# Fitting a minibinder to an arginine-rich face of the RNase P protein

The surface covered by this binder was crowded with arginines. They projected from helices, strands and loops, and among their positive charges lay a few hydrophobic side chains, mostly valines. The surface belonged to the ribonuclease P protein component of an Actinomycetota bacterium, part of the enzyme that trims precursor tRNAs.

Target sequence: MLARDQRLHPRSRVRSTIRHGRRVRSGPIVVHYVPDLARPRAAVVVGRGFGGAVQRHRRQRQVRHALADVWDRLPGGSYVVRALPADATYQELTHSLEAAVSRL

The starting minibinder, 65 residues long: QTVAEIVAEVKEYLKNYPSITGVDAMRTEDGDYVLFVDAKDGELYAYDYDPNETPEEVAGDDLPQ

Predicted complex (target, then binder):
Amino acid sequence: MLARDQRLHPRSRVRSTIRHGRRVRSGPIVVHYVPDLARPRAAVVVGRGFGGAVQRHRRQRQVRHALADVWDRLPGGSYVVRALPADATYQELTHSLEAAVSRL
Amino acid sequence: QTVAEIVAEVKEYLKNYPSITGVDAMRTEDGDYVLFVDAKDGELYAYDYDPNETPEEVAGDDLPQ
């Protein structure tokens, strides 16, 4: 799970990051990014088309863990990571996240 | 369906959830919708929203009551 100082807040900043941020799609994820902070902060969005709540919770945890794995390599700024409805392993999610970040 | 209609529908569904303090939504450039749900404790829940689905999936097991 992301620590409180790693979470992007408030809602208005999440909205502005989605609206105005650079958007990069990599496989099952989309990253929205604004270079507006010295350290990274992130929010995770999982689509309702992932089936039931259990499946959405699992995917949210997977994306949060992938973010934790790459955290020290993220440039500072605001991030919104959207997980699209797709069948992907944790390793595929992590790879896709790294690929998206490399193209920011 | 407009962003205001989505927000109104979700607020109506969540009206009996005392842990929820705010609801908002936006449309993305791709034509998708993102739903924001604020909870007490300052937690923010964010979902891609499909306007062809019902609000029941928002409040299923994901949100605190």

The structures and effects on binding described here all came from a structure prediction model, so they are plausible estimates and were never measured.

At the start, the binder's strands laid M26, V34, F36 and L44 against a target helix carrying R11, V14, R15, I18 and R19. Beside them, binder residues D24 and D38 formed salt bridges to that helix. Farther along the chain, an acidic stretch around the binder's second helix met the target's R48, R56 and H57. Each mutant was made from the working design, meaning the best one so far, and compared with it.

## The acidic stretch around the second helix

D61F, in a binder loop, ranked about the same as the starting design. The aspartate had rested against the target's A53. Phenylalanine offered a larger, uncharged surface, but the mutant could not be placed reliably on the target, so what the ring did remained unknown.

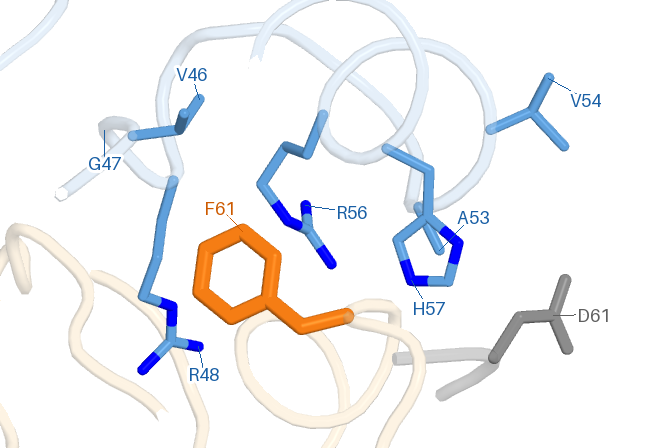
D61F laid onto the earlier pose, with the old side chain in gray, the new one in orange and target residues, including R48, A53, R56 and H57, in blue. The close-ups each come from a single predicted structure, whose polar contacts are dashed; the text follows the consensus of the predictions, so the two can differ.

Shortening an acid in the second helix with E57D was predicted to be harmless. The glutamate had formed a salt bridge with target R48 and a backbone hydrogen bond to target R56. With aspartate, the bridge was gone and backbone hydrogen bonds reached both arginines, apparently an even trade.

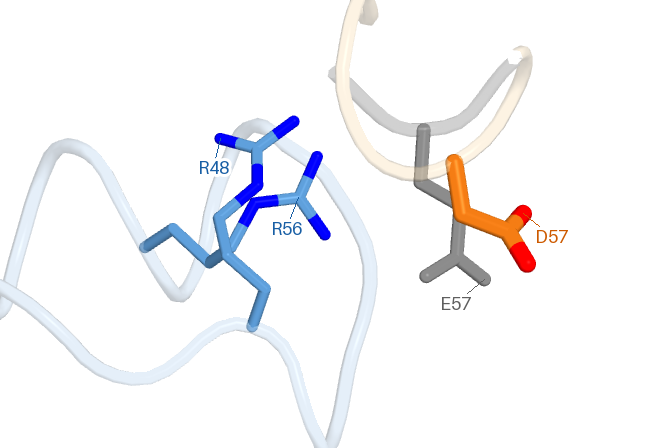
E57D beside the target's R48 and R56.

The same shortening in the preceding loop, E53D, left predicted affinity about where it was. Binder E53 had lain against target R48 and paired with its charge. Aspartate kept the charge with less reach, but the modelled complex was too uncertain to show whether the pairing survived.

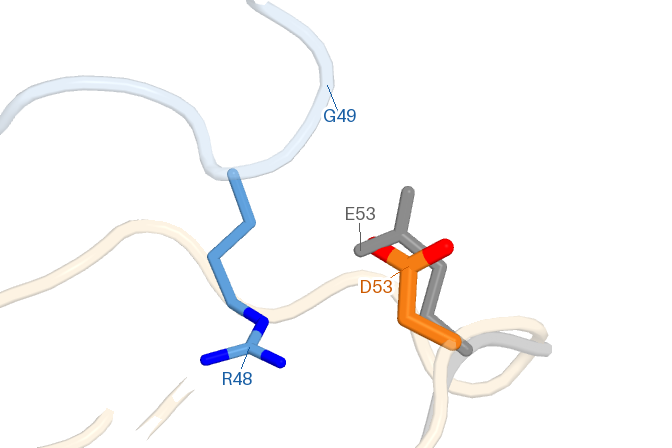
E53D with target residues R48 and G49.

## The middle of the sheet

F36Y, on the binder's second strand, was expected to reduce affinity. The phenylalanine had nestled among R11, V14, R15 and I18 of the target helix, where arginine stems and aliphatic side chains offered a largely nonpolar seat. Tyrosine adds a hydroxyl that is costly to bury without a partner. That may explain the loss, though the mutant gave no dependable structure to confirm it.

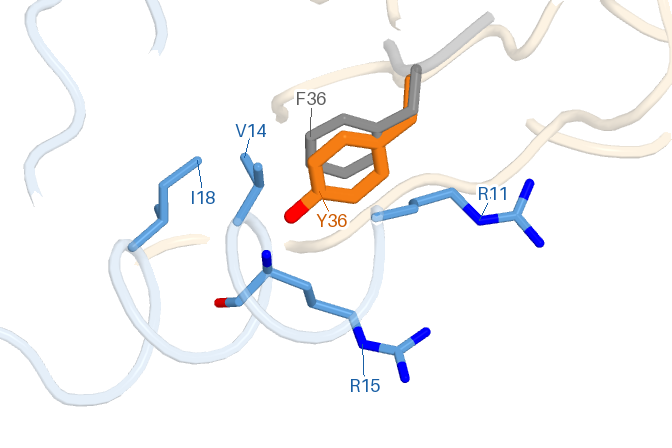
F36Y among the target's R11, V14, R15 and I18.

## The loops flanking the second helix

D62L made no appreciable difference to the ranking. The binder's aspartate had touched target A53 and H57, hydrogen bonded to that histidine and formed a salt bridge with target R56. Leucine held no lasting contact. Other contacts shuffled, with binder V34 moving from target I18 to V45 and binder T28 settling on I18, which may have offset the loss.

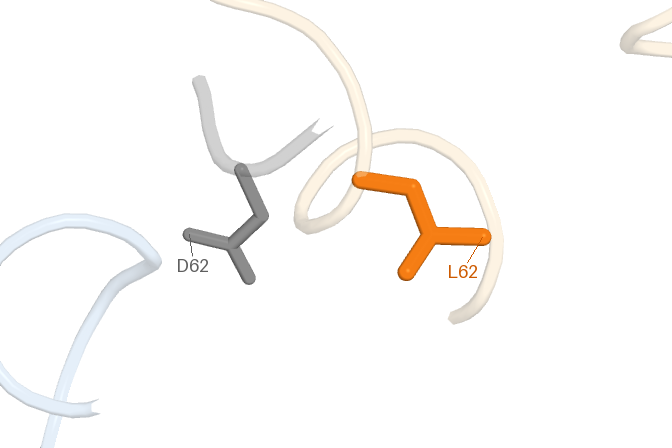
D62L with the old binder laid onto the new pose and no target residue near enough to draw.

A charge reversal, E53K, also ranked level with the working design. It replaced the glutamate paired with target R48 by a lysine, which an arginine should repel. No trustworthy pose emerged, but the result suggested that this salt bridge contributed little.

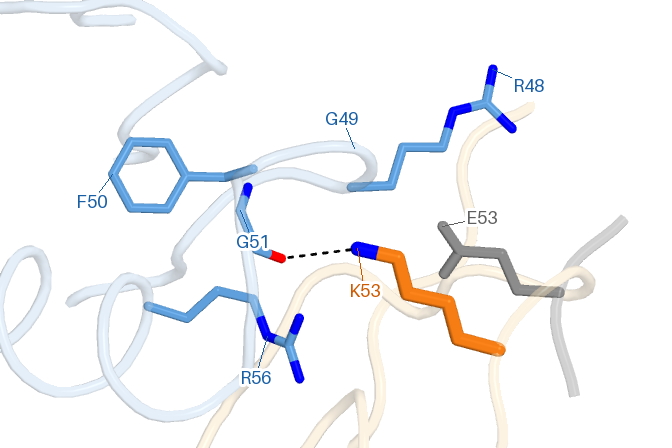
E53K with the target's R48, G49, F50, G51 and R56.

## The first strand and its turn

Another reversal, D24K, was predicted to diminish binding. On the binder's first strand, D24 had sat against target R11 and formed salt bridges with both R11 and R15. The mutant's placement was uncertain, but a lysine between those arginines would presumably turn attraction into repulsion.

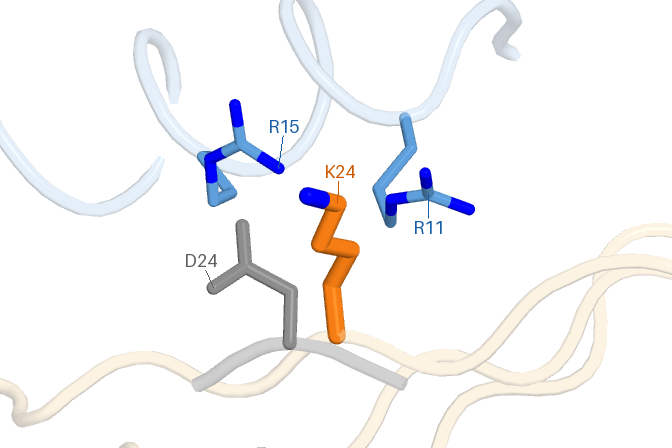
D24K next to target residues R11 and R15.

M26Q, on the same strand, ranked lower than the working design. The methionine had stretched across the target's R15, I18 and R19. Glutamine is similar in length but polar, and probably made a poorer cover for the isoleucine, although the model did not settle on a pose.

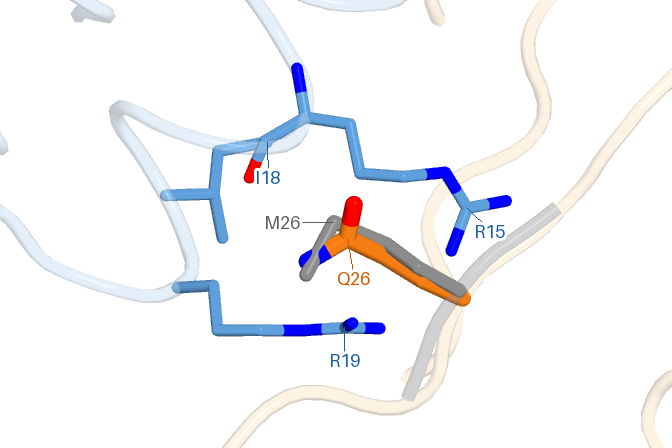
M26Q with the target's R15, I18 and R19.

Leucine at that position, M26L, was predicted to be neither helpful nor harmful. Its contacts were also unresolved. Taken together, the two mutants suggested that this part of the target helix needed a hydrophobic partner more than it needed methionine's exact shape.

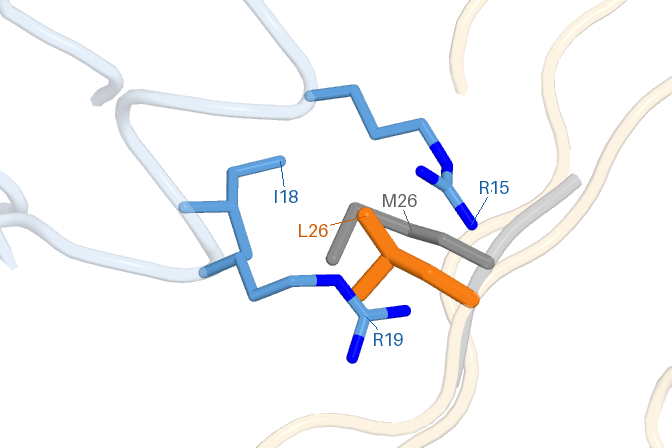
M26L alongside target residues R15, I18 and R19.

In the loop after that strand, E29N left the ranking essentially unchanged. The glutamate had only grazed target R23, whereas asparagine hydrogen bonded to the backbone of target R19. Binder T28 and D30 also picked up contacts with target I18 and R23, respectively. The added contacts brought no predicted benefit.

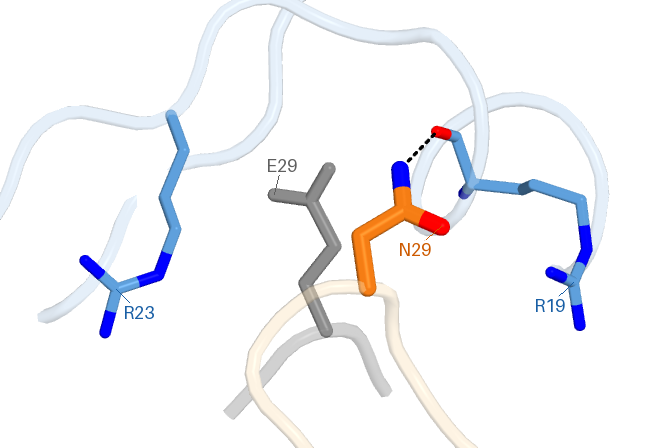
E29N near the target's R19 and R23.

## Along the second helix

Removing a side chain altogether with E57G was expected to have little effect on affinity. The salt bridge to target R48 disappeared, while the backbone hydrogen bond to target R56 remained. As with E57D, the bridge looked dispensable. No mutation had been kept up to this point, so the starting sequence was still the working design.

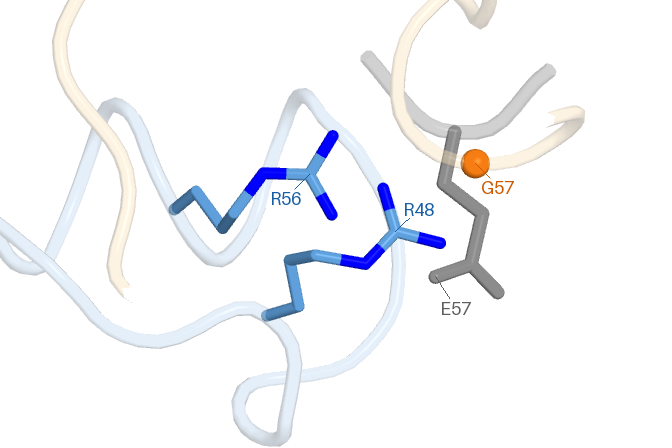
E57G with target residues R48 and R56.

A59M was predicted to boost binding greatly, and it entered the working design. The alanine had made no consistent contact with the target, and methionine only brushed the target's H57. Elsewhere, binder A46 came to rest on target V45, and binder V58 left target R48. The longer side chain may have altered how the helix sat, but these small changes did not explain so large a gain.

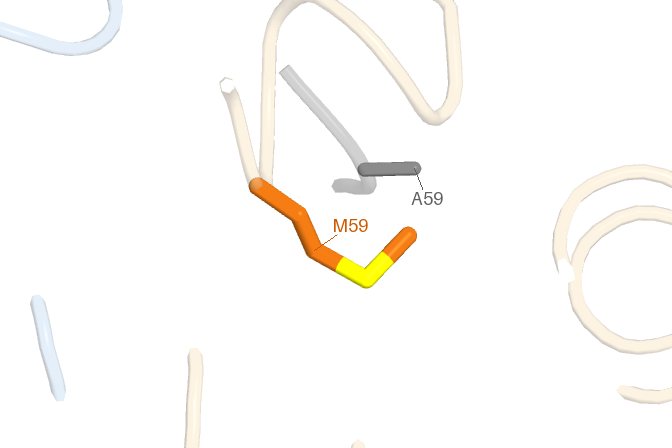
A59M, with no target residue close enough to be drawn.

## Across the first and second strands

D32H, on the second strand, ranked higher and was carried forward with A59M. The aspartate had formed a salt bridge with target R82, whereas histidine leaned on target L84. R82 also lost its bridge to binder D48, but gained a new one to binder D30 and a contact with binder T28. The contact between binder A46 and target V45 lapsed. The benefit plausibly came from reaching a hydrophobic residue while the arginine still had an acid to pair with.

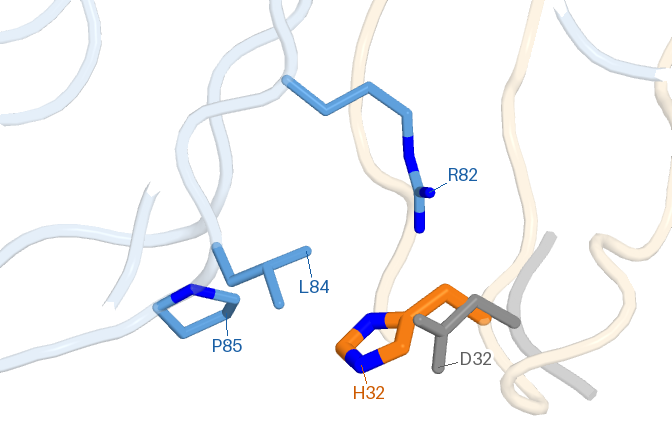
D32H beside the target's R82, L84 and P85.

Changing that histidine to glutamine, H32Q, ranked far worse. The contact with target L84 vanished, and glutamine scarcely reached target R82. Binder T28 came off R82 and binder V34 off target V45. The binder's third strand gained contacts with target V45 and V46, including a backbone hydrogen bond, but these evidently did not compensate. A flexible amide seemed a poor substitute for the flat ring.

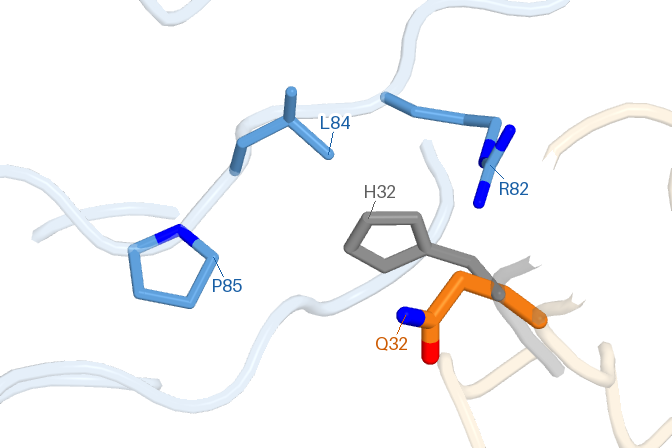
H32Q with target residues R82, L84 and P85.

H32Y was expected to reduce affinity sharply. Although tyrosine is also a ring, it found no stable contact with target L84 or any other target residue. The effects spread across the sheet: binder D24 lost its salt bridge to target R11, and binder T28 and V34 left target R82 and I18. New contacts, such as binder Y33 on I18, suggested that the sheet had adjusted around a side chain too large for the site.

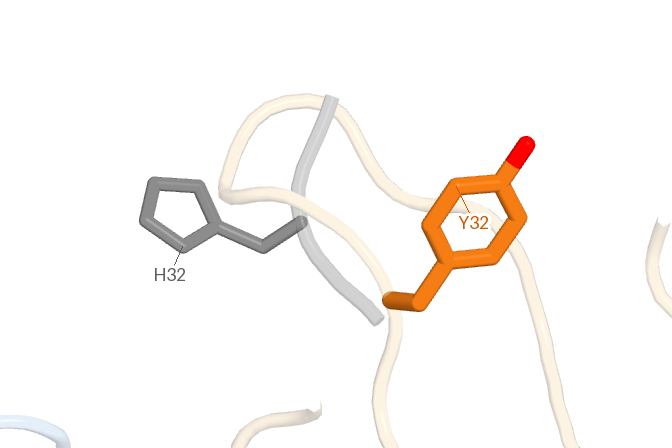
H32Y with the old binder laid onto the new pose and no target residue within drawing range.

Back on the first strand, D24Q was predicted to be very harmful. Glutamine still lay against target R11 and hydrogen bonded to it, but the salt bridges to R11 and R15 were gone. Binder A46 and D48 regained their contacts with target V45 and R82 without rescuing the mutant. Together with D24K, this pointed to the negative charge as the important feature at position 24.

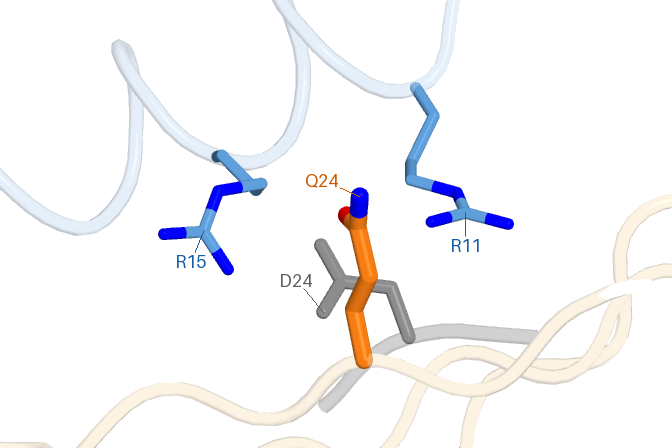
D24Q with the target's R11 and R15.

With H32W, the design ranked far lower. Tryptophan gave up the contact with target L84 and found no steady replacement, and the binder shifted on the target. Binder D24 lost its bridge to target R11, binder A25 its backbone hydrogen bond to target R15, and binder T28 its contact with target R82. The new contacts matched those seen with tyrosine, supporting the idea that bulky rings did not fit here.

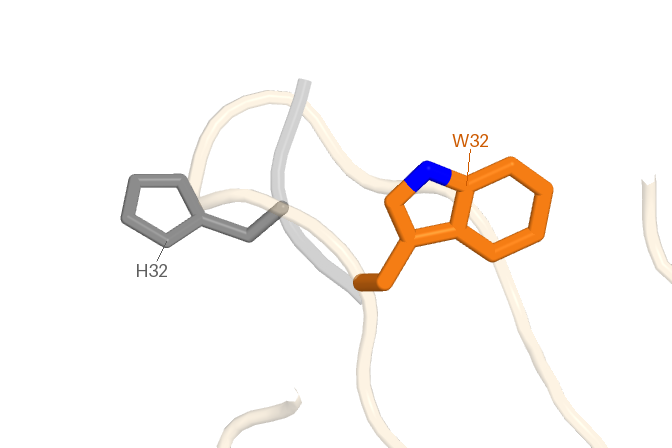
H32W with the old binder overlaid on the new pose and no target residue near enough to show.

## The loop before the second helix

E53A was expected to enhance affinity, and it was kept. In the working design, the glutamate had lain against target R48 and formed salt bridges with R48 and R56. The binder's new alanine retained only the packing against R48, and binder M26 lost touch with target R19.

The contacts alone did not explain the gain. Exposed salt bridges often yield little once the costs of shedding water and fixing a long side chain are paid, so alanine may have covered the arginine more cheaply. That would fit the neutral results for E53D and E53K, although both were made in an earlier working design.

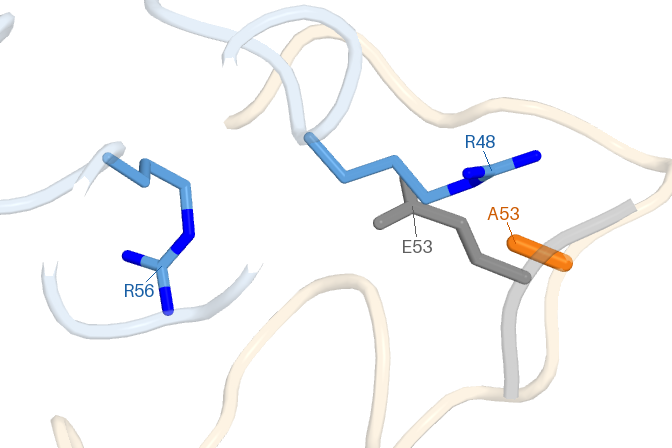
E53A beside target residues R48 and R56.

## What this surface wants from a binder

The best design overall combined A59M, D32H and E53A. It ranked far higher than the start, and its interface was predicted with confidence.

Final sequence: QTVAEIVAEVKEYLKNYPSITGVDAMRTEDGHYVLFVDAKDGELYAYDYDPNATPEEVMGDDLPQ

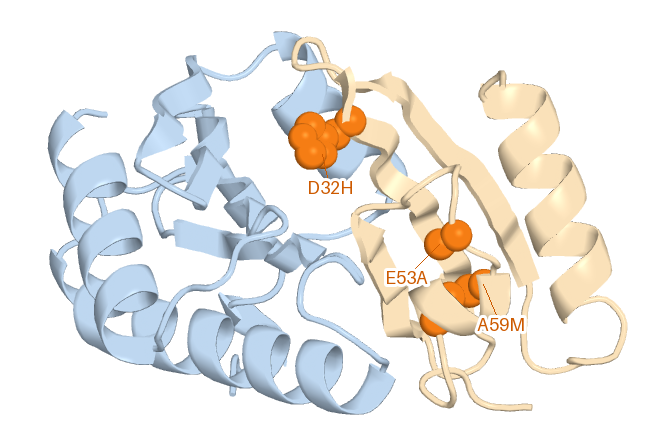
The whole final complex, with the target in pale blue, the binder in pale orange and the side chains changed by D32H, E53A and A59M as orange spheres.

Against the target helix spanning R11 to R19, the predictions favored an acid beside a nonpolar patch. That meant aspartate at binder position 24 to pair with target R11 and R15, phenylalanine at 36, and methionine or leucine at 26. Binder V34 and L44 completed the patch, and binder D48 made a backbone hydrogen bond with target V46, though these positions were never varied.

Near the target's R82 and L84, the predictions favored histidine at binder position 32, with neighboring D30 supplying the charge. Toward the target's R48, R56 and H57, they favored alanine at binder position 53 and methionine at 59, for less evident reasons. The binder's acids at 57, 61 and 62 could each be replaced with little predicted effect.

The changes to avoid were removing or reversing the charge at binder position 24, adding polarity at 26 or 36, and putting glutamine or a larger ring at 32. Despite the target's many arginines, D24 was the only acid tested that the predictions depended on.